The target was the Peptidase A2 domain-containing protein from Pseudomonas.

Target sequence: MRPRAVIDDNVVRIKFLNGNGTLSDSPEELEKVPVIEVLMEQAGPDGNIIQAGRAMALVDTGADHFAMDRSFAERCGFIPAGTTTPSGVGGFVENANYYDLTWRVTTNGGEKIFRSRFVAVPLKETGREYQAIFGMTFVHKGRLLMDSKTSEYIFEFN

Starting minibinder sequence: SNLYILAKQYFILNILLQELEKYEDGPHGKEVKRLIEEIRKLRDAIVPLVQKKEDSEEVRKKIVEKIEEVVEFLEKAKKEEEEAQ

Structure prediction before any mutation:
Amino acid sequence: MRPRAVIDDNVVRIKFLNGNGTLSDSPEELEKVPVIEVLMEQAGPDGNIIQAGRAMALVDTGADHFAMDRSFAERCGFIPAGTTTPSGVGGFVENANYYDLTWRVTTNGGEKIFRSRFVAVPLKETGREYQAIFGMTFVHKGRLLMDSKTSEYIFEFN
Amino acid sequence: SNLYILAKQYFILNILLQELEKYEDGPHGKEVKRLIEEIRKLRDAIVPLVQKKEDSEEVRKKIVEKIEEVVEFLEKAKKEEEEAQ
Repeated sequence: MRPRAVIDDNVVRIKFLNGNGTLSDSPEELEKVPVIEVLMEQAGPDGNIIQAGRAMALVDTGADHFAMDRSFAERCGFIPAGTTTPSGVGGFVENANYYDLTWRVTTNGGEKIFRSRFVAVPLKETGREYQAIFGMTFVHKGRLLMDSKTSEYIFEFN
Repeated sequence: SNLYILAKQYFILNILLQELEKYEDGPHGKEVKRLIEEIRKLRDAIVPLVQKKEDSEEVRKKIVEKIEEVVEFLEKAKKEEEEAQ
């Protein structure tokens, strides 16, 4: 028997982000993309949070890894953990920064907290309204359900 | 800790860059572009210090001095802009 997402403590609802930046509960209109809202945090050397920013993260099964909008990372003041080689990372940009960040997501039962590496990519300057891409590395942390018959759009963490 | 100060200086320098860019095409454009270059250099110098968990009082002091210089410039530029309205 599969647990229903509404009942489970580890569930986050997937929202749909429009091209104009508004959110909805269903993908009935064109140009809507599935997102979750997360809080990105960077801890300092002593473990205290030094920078944070709220982001809409695209749930993207067509991507392998985590990425973050480079202008968002700069606005939040996140400090790079390193840079890519001159040939780039993931084919997006040469000399891209990458960031080691904590991200938090609110579930039915509380918060889930993870650490991931984000490669900086140009999202805002190419017209996207989301600040992060959560690829298959994210999807492997649980179960993605997108069911138009039952109107269930959720991610359940393991 | 002094590494925490460096991290906050990094954030402040990014804010100052954003404010300076507003004046890049104005009457002080050459000075603004110089300040932007100097701020970027100092900001980028913070990155390896934080990554290696190594403090540098010399770098922190240079950053404080540059922040003060840029803040003074921005205050003058804002005042000039308001008086021109």

All structures, and the effect of every sequence change on binding, were inferred from computational predictions rather than measured.

## Round 1: Y4V

Binder residue Y4, near the start of the first helix, lay against target I50 and was replaced by valine. The variant ranked about level with the starting design, which remained the working design. V4 touched target D46 instead, suggesting that the aromatic ring was dispensable.

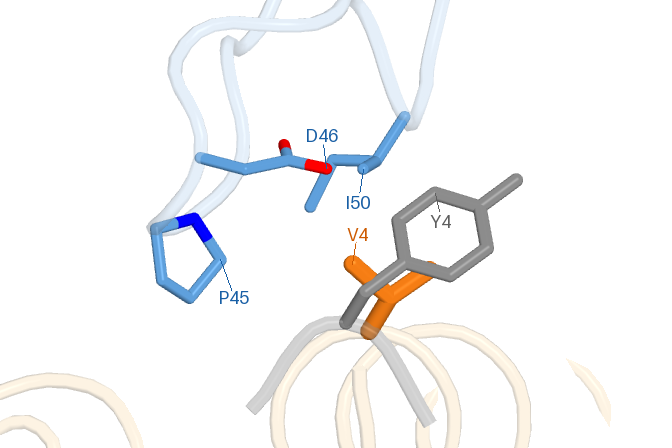
Y4V beside target P45, D46 and I50, with the old side chain in gray, the new one in orange and target residues in blue. Each close-up shows one of several predicted models, with close polar atoms joined by dashes; only those that persist from model to model count as bonds in the text.

## Round 2: A7L

One turn along the helix, binder A7 contacted target I50 and made a backbone hydrogen bond to target Q51. Substituting leucine was predicted to impair binding, and alanine was kept. The variant could not be placed reliably on the target, perhaps because leucine was too long for a position so close to its surface.

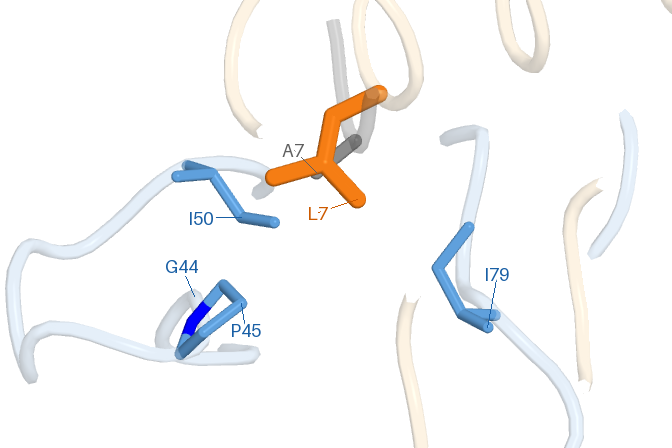
A7L with target G44, P45, I50 and I79.

## Round 3: F11D

F11D put a short, acidic side chain in place of a first-helix phenylalanine that rested on target Q51, C76 and G77. Predicted affinity decreased, and the substitution was dropped. No dependable binding arrangement emerged. Aspartate may have been too short to cover this patch, and its charge poorly suited to the backbone carbonyls there.

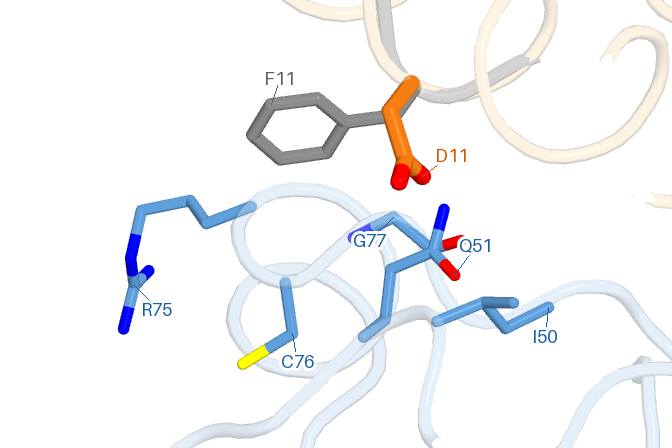
F11D, overlaid on the earlier design's pose, with target I50, Q51, R75, C76 and G77.

## Round 4: F11K

The same binder phenylalanine, lying across target Q51, C76 and G77, was next changed to lysine. This variant ranked far better and became the working design. K11 retained the contacts with C76 and G77, while binder N14 came to rest against target E74. Lysine's hydrocarbon stem could plausibly cover the patch as aspartate could not, with its positive tip favorably near the end of a target helix. No salt bridge appeared, however, and the contacts only partly explained so large a gain.

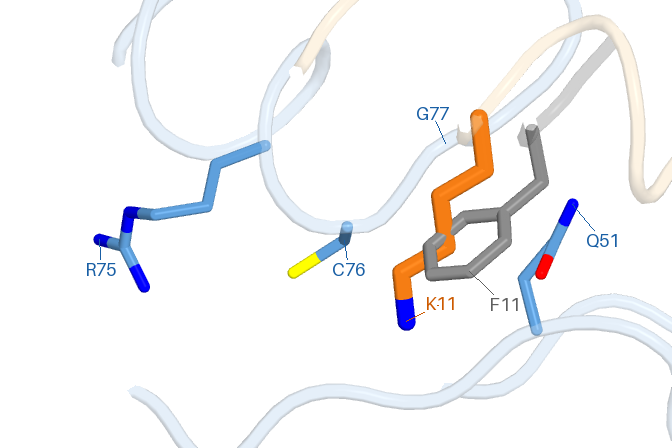
F11K with target Q51, R75, C76 and G77.

## Round 5: A7G

A7G removed the binder methyl group that touched target I50, at the residue also hydrogen-bonded through backbone to target Q51. The variant ranked worse and was set aside. G7 preserved the hydrogen bond but lost the I50 contact. That loss, together with glycine's tendency to loosen helices, probably accounted for the decline.

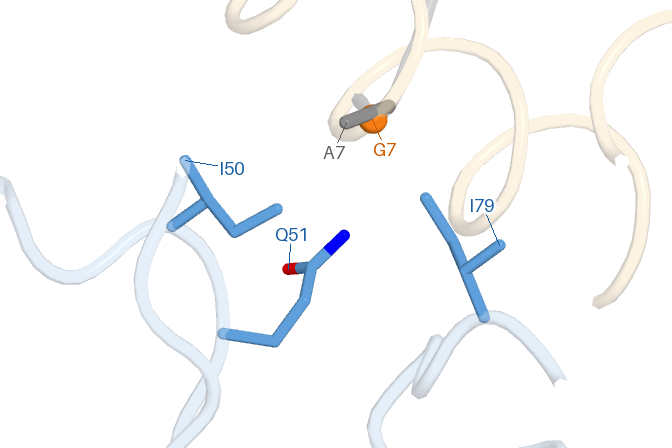
A7G with target I50, Q51 and I79.

## Round 6: Y10F

Binder Y10, in the first helix, lay along a target loop at G77, I79 and P80. Removing its hydroxyl through Y10F was predicted to impair binding, so tyrosine stayed. F10 touched the same residues, and binder Q18 gained a contact with target R75. The hydroxyl appeared to matter, although the contacts did not reveal why.

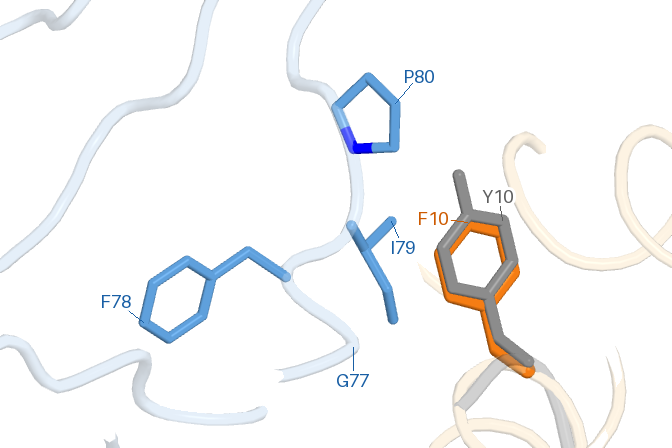
Y10F with target G77, F78, I79 and P80.

## Round 7: Y10R

Arginine was then substituted for the binder tyrosine covering target G77, I79 and P80. Predicted affinity fell sharply, and the working design was unchanged. The model no longer settled on a clear position for the binder. A flexible, charged side chain was probably a poor replacement for a flat ring on this largely nonpolar loop.

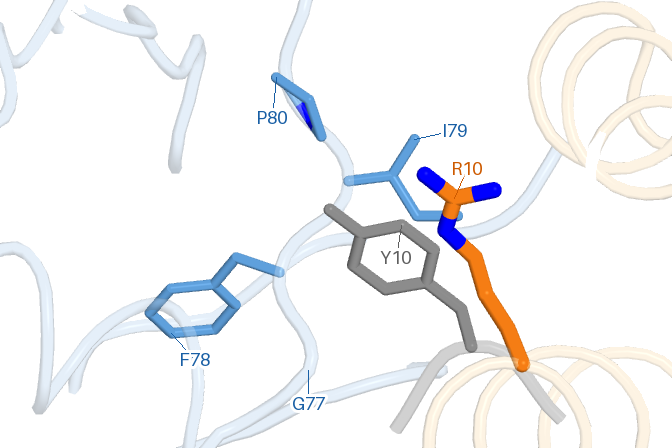
Y10R with target G77, F78, I79 and P80.

## Round 8: K8W

In the working design, first-helix K8 formed hydrogen bonds with target Q51 and the backbone of target I50. With tryptophan in its place, the design ranked worse and was not pursued. W8 only grazed Q51. New contacts from binder Y4 to target D46 and from binder Q18 to target R75 apparently did not compensate for a rigid ring that failed to reproduce lysine's reach.

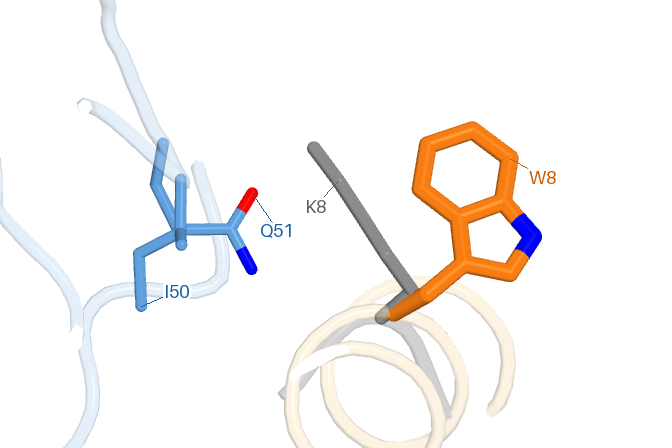
K8W with target I50 and Q51.

## Round 9: A7V

Valine was substituted for binder A7, with its I50 contact and backbone hydrogen bond to Q51 on the target. Predicted affinity was essentially unchanged, and alanine was retained. V7 leaned on target P45 and Q51. Binder R43 gained a salt bridge to target E74, and binder Q18 and V47 met target R75 and P80, respectively, while binder Y4 left target I50. The site thus seemed to accommodate a compact branched side chain by readjusting, with no net benefit.

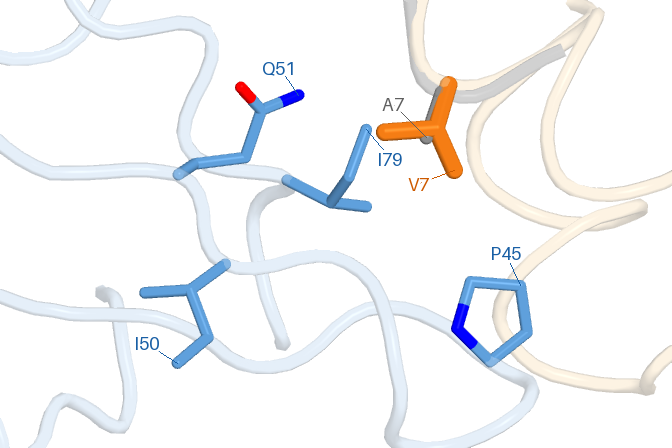
A7V with target P45, I50, Q51 and I79.

## Round 10: A7N and Y10D

Two polar substitutions were combined in the binder: A7N at the residue touching target I50 and Q51, and Y10D at the ring over target G77, I79 and P80. The pair ranked far worse, and neither was kept. The predicted placement of the binder became uncertain. Losing the ring could have been sufficient, as round 7 suggested, but the two effects could not be separated.

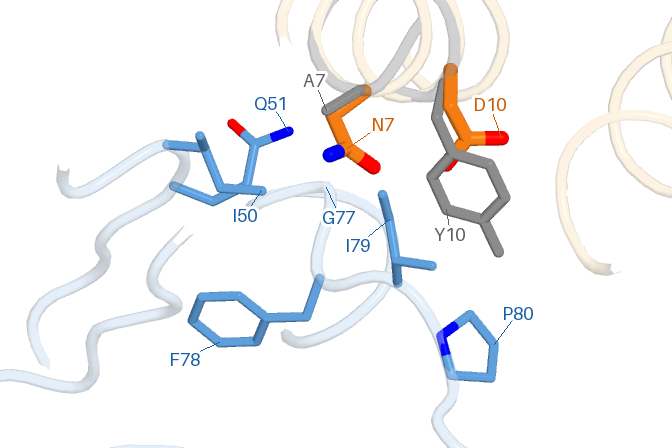
Y10D and A7N, overlaid on the earlier design's pose, with target I50, Q51, G77, F78, I79 and P80.

## Round 11: I15L and Q51H

I15L altered a first-helix residue with no consistent target contact. It was paired with Q51H in the binder's second helix, where the glutamine hydrogen-bonded to the backbone of target P80 and A81. Together they were predicted to improve binding, and both entered the working design. L15 reached target R75, as did binder Q18, while H51 kept the bond to P80 and rested on A81. Leucine may have fitted against the arginine's hydrocarbon stem while histidine combined hydrogen bonding with a flat contact surface, but neither was tested alone.

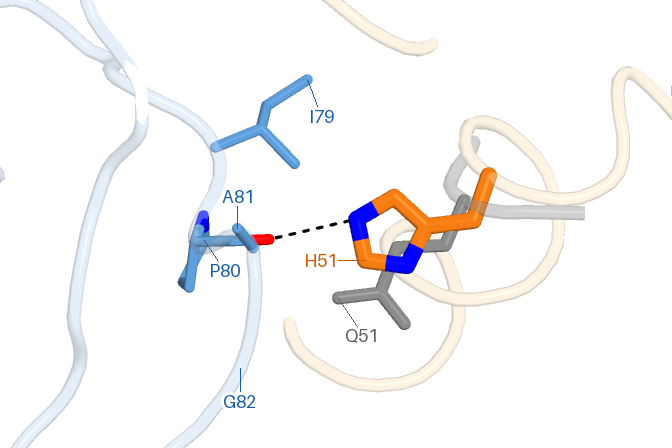
Q51H with target I79, P80, A81 and G82.

## Round 12: Y4D

Binder Y4, which contacted target I50, was changed to aspartate. Predicted affinity increased, and the substitution was carried forward. D4 hydrogen-bonded to the backbone of target D46 and touched both D46 and I49. Binder S1 and L3 also engaged D46, S1 through a hydrogen bond, while binder A7 and K8 gave up their hydrogen bonds to the target. The start of the helix appeared to have settled against the D46 loop. Its new backbone bond, which valine's side chain could not have made, may have helped outweigh the repulsion between the neighboring aspartates.

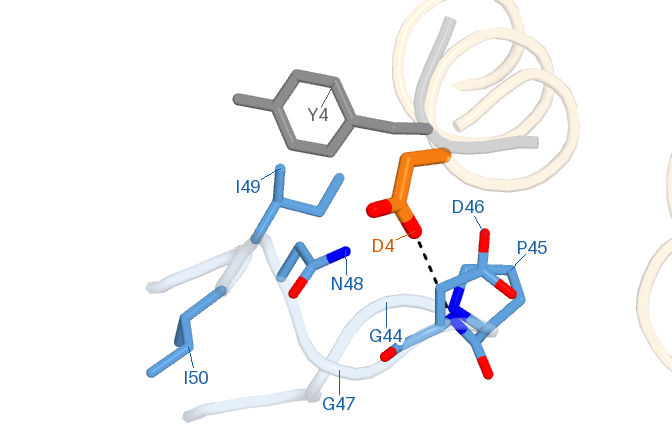
Y4D with the target segment from G44 to I50, including D46 and I49.

## Round 13: L3E and K53E

Glutamate replaced both binder L3, which lay on target P45 and D46, and binder K53, a loop residue that only brushed P45. This was predicted to impair binding severely, and both substitutions were discarded. E3 touched only P45, and E53 had no lasting contact. Binder S1 and D4 lost their hydrogen bonds to D46, while binder A7 returned to target I50 and Q51. Additional negative charge near D46 may have displaced the start of the helix, though the share of each substitution was unknown.

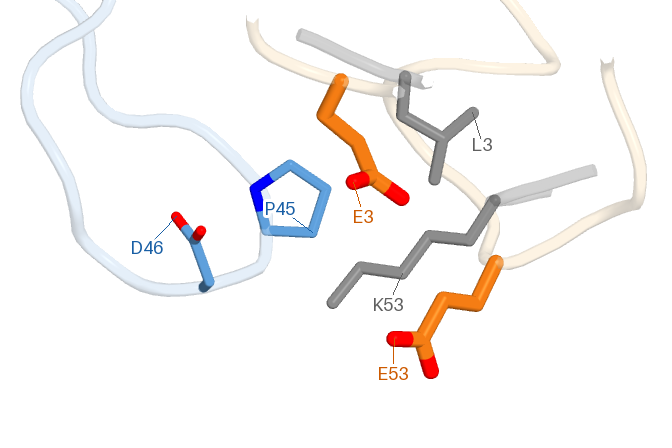
L3E and K53E with target P45 and D46.

## Round 14: K53L

Binder K53, at the fringe of target P45, was changed on its own to leucine. The variant ranked worse, so lysine remained. L53 made fuller contact with P45, and binder A7 regained its backbone bond to target Q51. However, binder S1 and L3 no longer packed against target D46, nor binder D4 against target I49. As with K53E, removing a positive charge near the acidic loop might have contributed.

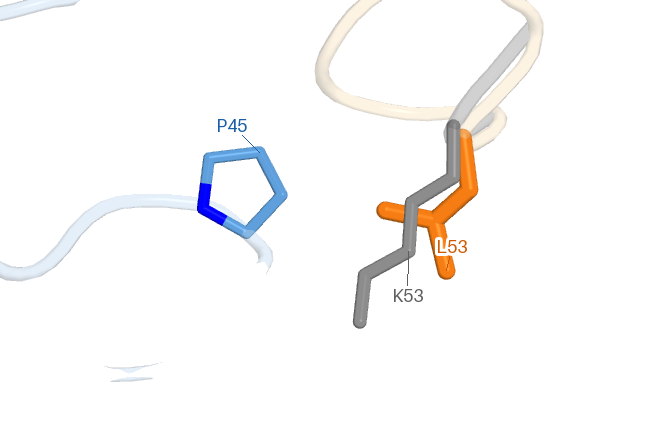
K53L with target P45.

## Round 15: D4S and K11R

D4S changed the binder aspartate that bonded to the target D46 backbone and touched D46 and I49, while K11R changed the binder lysine on target C76 and G77. Predicted affinity decreased greatly, and the working design stood. S4 hydrogen-bonded to D46, and R11 kept lysine's contacts while adding a bond to the target R75 backbone. Yet binder S1 and L3 lost their packing on D46, and binder Q18 lost a hydrogen bond to the target S71 backbone. Either substitution could have disturbed the seating of the helix.

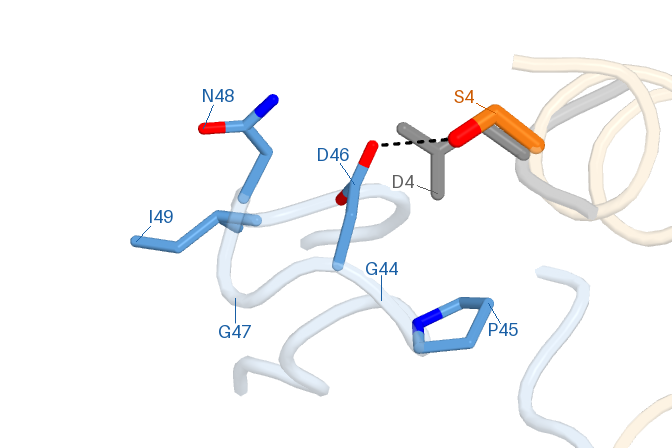
D4S with the target loop from G44 to I49, including D46.

## Round 16: L3Y and K8V

Binder L3, on target P45 and D46, became tyrosine, and binder K8, by then resting on target I49, became valine. The combination ranked far worse and was not adopted. Y3 contacted only P45, and V8 scarcely reached target Q51. Binder S1 and D4 lost their packing on D46, and D4 its backbone bond, while binder A7 moved back to target I50 and Q51 and binder K53 met P45. The start of the helix seemed again to have slipped from the D46 loop.

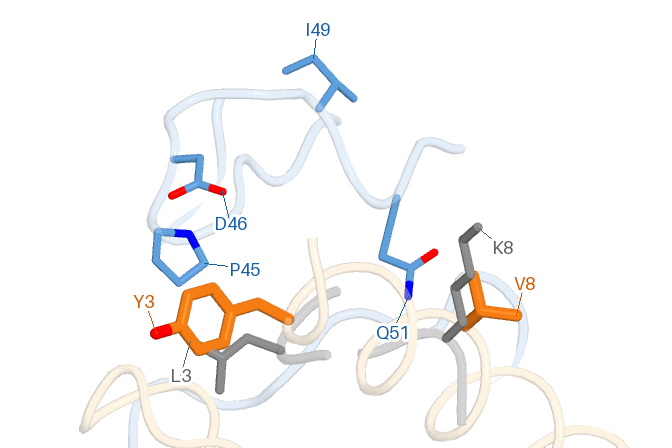
L3Y and K8V with target P45, D46, I49 and Q51.

## Round 17: L3Y

L3Y was then made alone, replacing the binder leucine on target P45 and D46 while retaining K8. It was predicted to impair binding, though less than the pair, and leucine was kept. Y3 touched target G44, P45 and D46 and hydrogen-bonded to D46, including its backbone. Binder A7 and K53 gained contacts as in round 16, but binder S1 and D4 lost their hydrogen bonds to D46, so the larger ring may have displaced its neighbors. The milder decline implied that K8V had added to the previous loss.

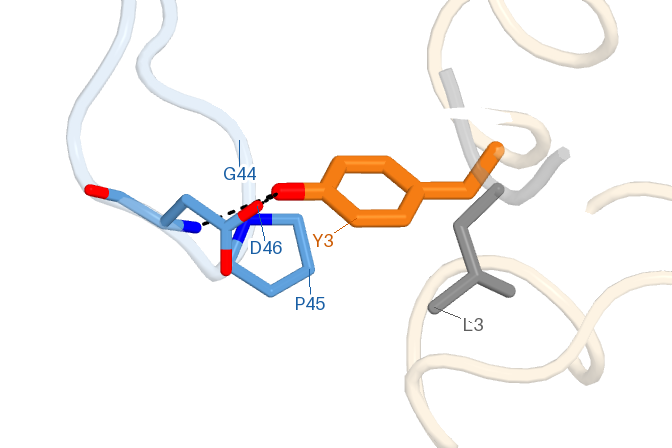
L3Y with target G44, P45 and D46.

## The final design and the target's preferences

The best design overall was that of round 12, carrying Y4D, F11K, I15L and Q51H. It ranked far better than the starting design, and its interface was predicted with confidence.

Final sequence: SNLDILAKQYKILNLLLQELEKYEDGPHGKEVKRLIEEIRKLRDAIVPLVHKKEDSEEVRKKIVEKIEEVVEFLEKAKKEEEEAQ

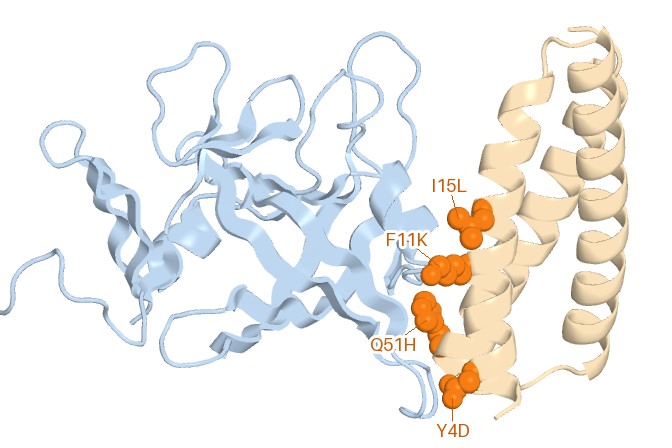
The final complex, with the target in pale blue, the binder in pale orange and side chains that differ from the start as orange spheres.

The predictions favored a first helix running from the target's P45–I49 loop to its S71–C76 helix. At the loop, they preferred binder L3 over P45 and D46, with S1 and D4 hydrogen-bonding to D46. Position 7 suited a small nonpolar residue, alanine or valine, and position 8 a flexible lysine reaching target I49. Tyrosine was favored at position 10, over target F78–P80, and lysine at position 11, over target C76 and G77, where it gave the largest predicted gain.

Further along, binder N14 and Q18 bonded to the backbone of target E74 and S71, respectively, and L15 rested on target R75. The second helix supplied R43 for a salt bridge to target E74, V47 and V50 against the nonpolar surface around target I79, and H51 at target P80 and A81. L15 and H51 were supported only as a pair, and the other residues of this group were never varied.

The predictions disfavored tyrosine at binder position 3, glycine or leucine at 7, tryptophan and probably valine at 8, any tested replacement of Y10, aspartate at 11 and leucine at 53, as well as the pairs L3E with K53E and D4S with K11R. Above all, they favored preserving the binder's hold on the D46 loop, since new contacts did not raise predicted affinity in any variant that loosened it.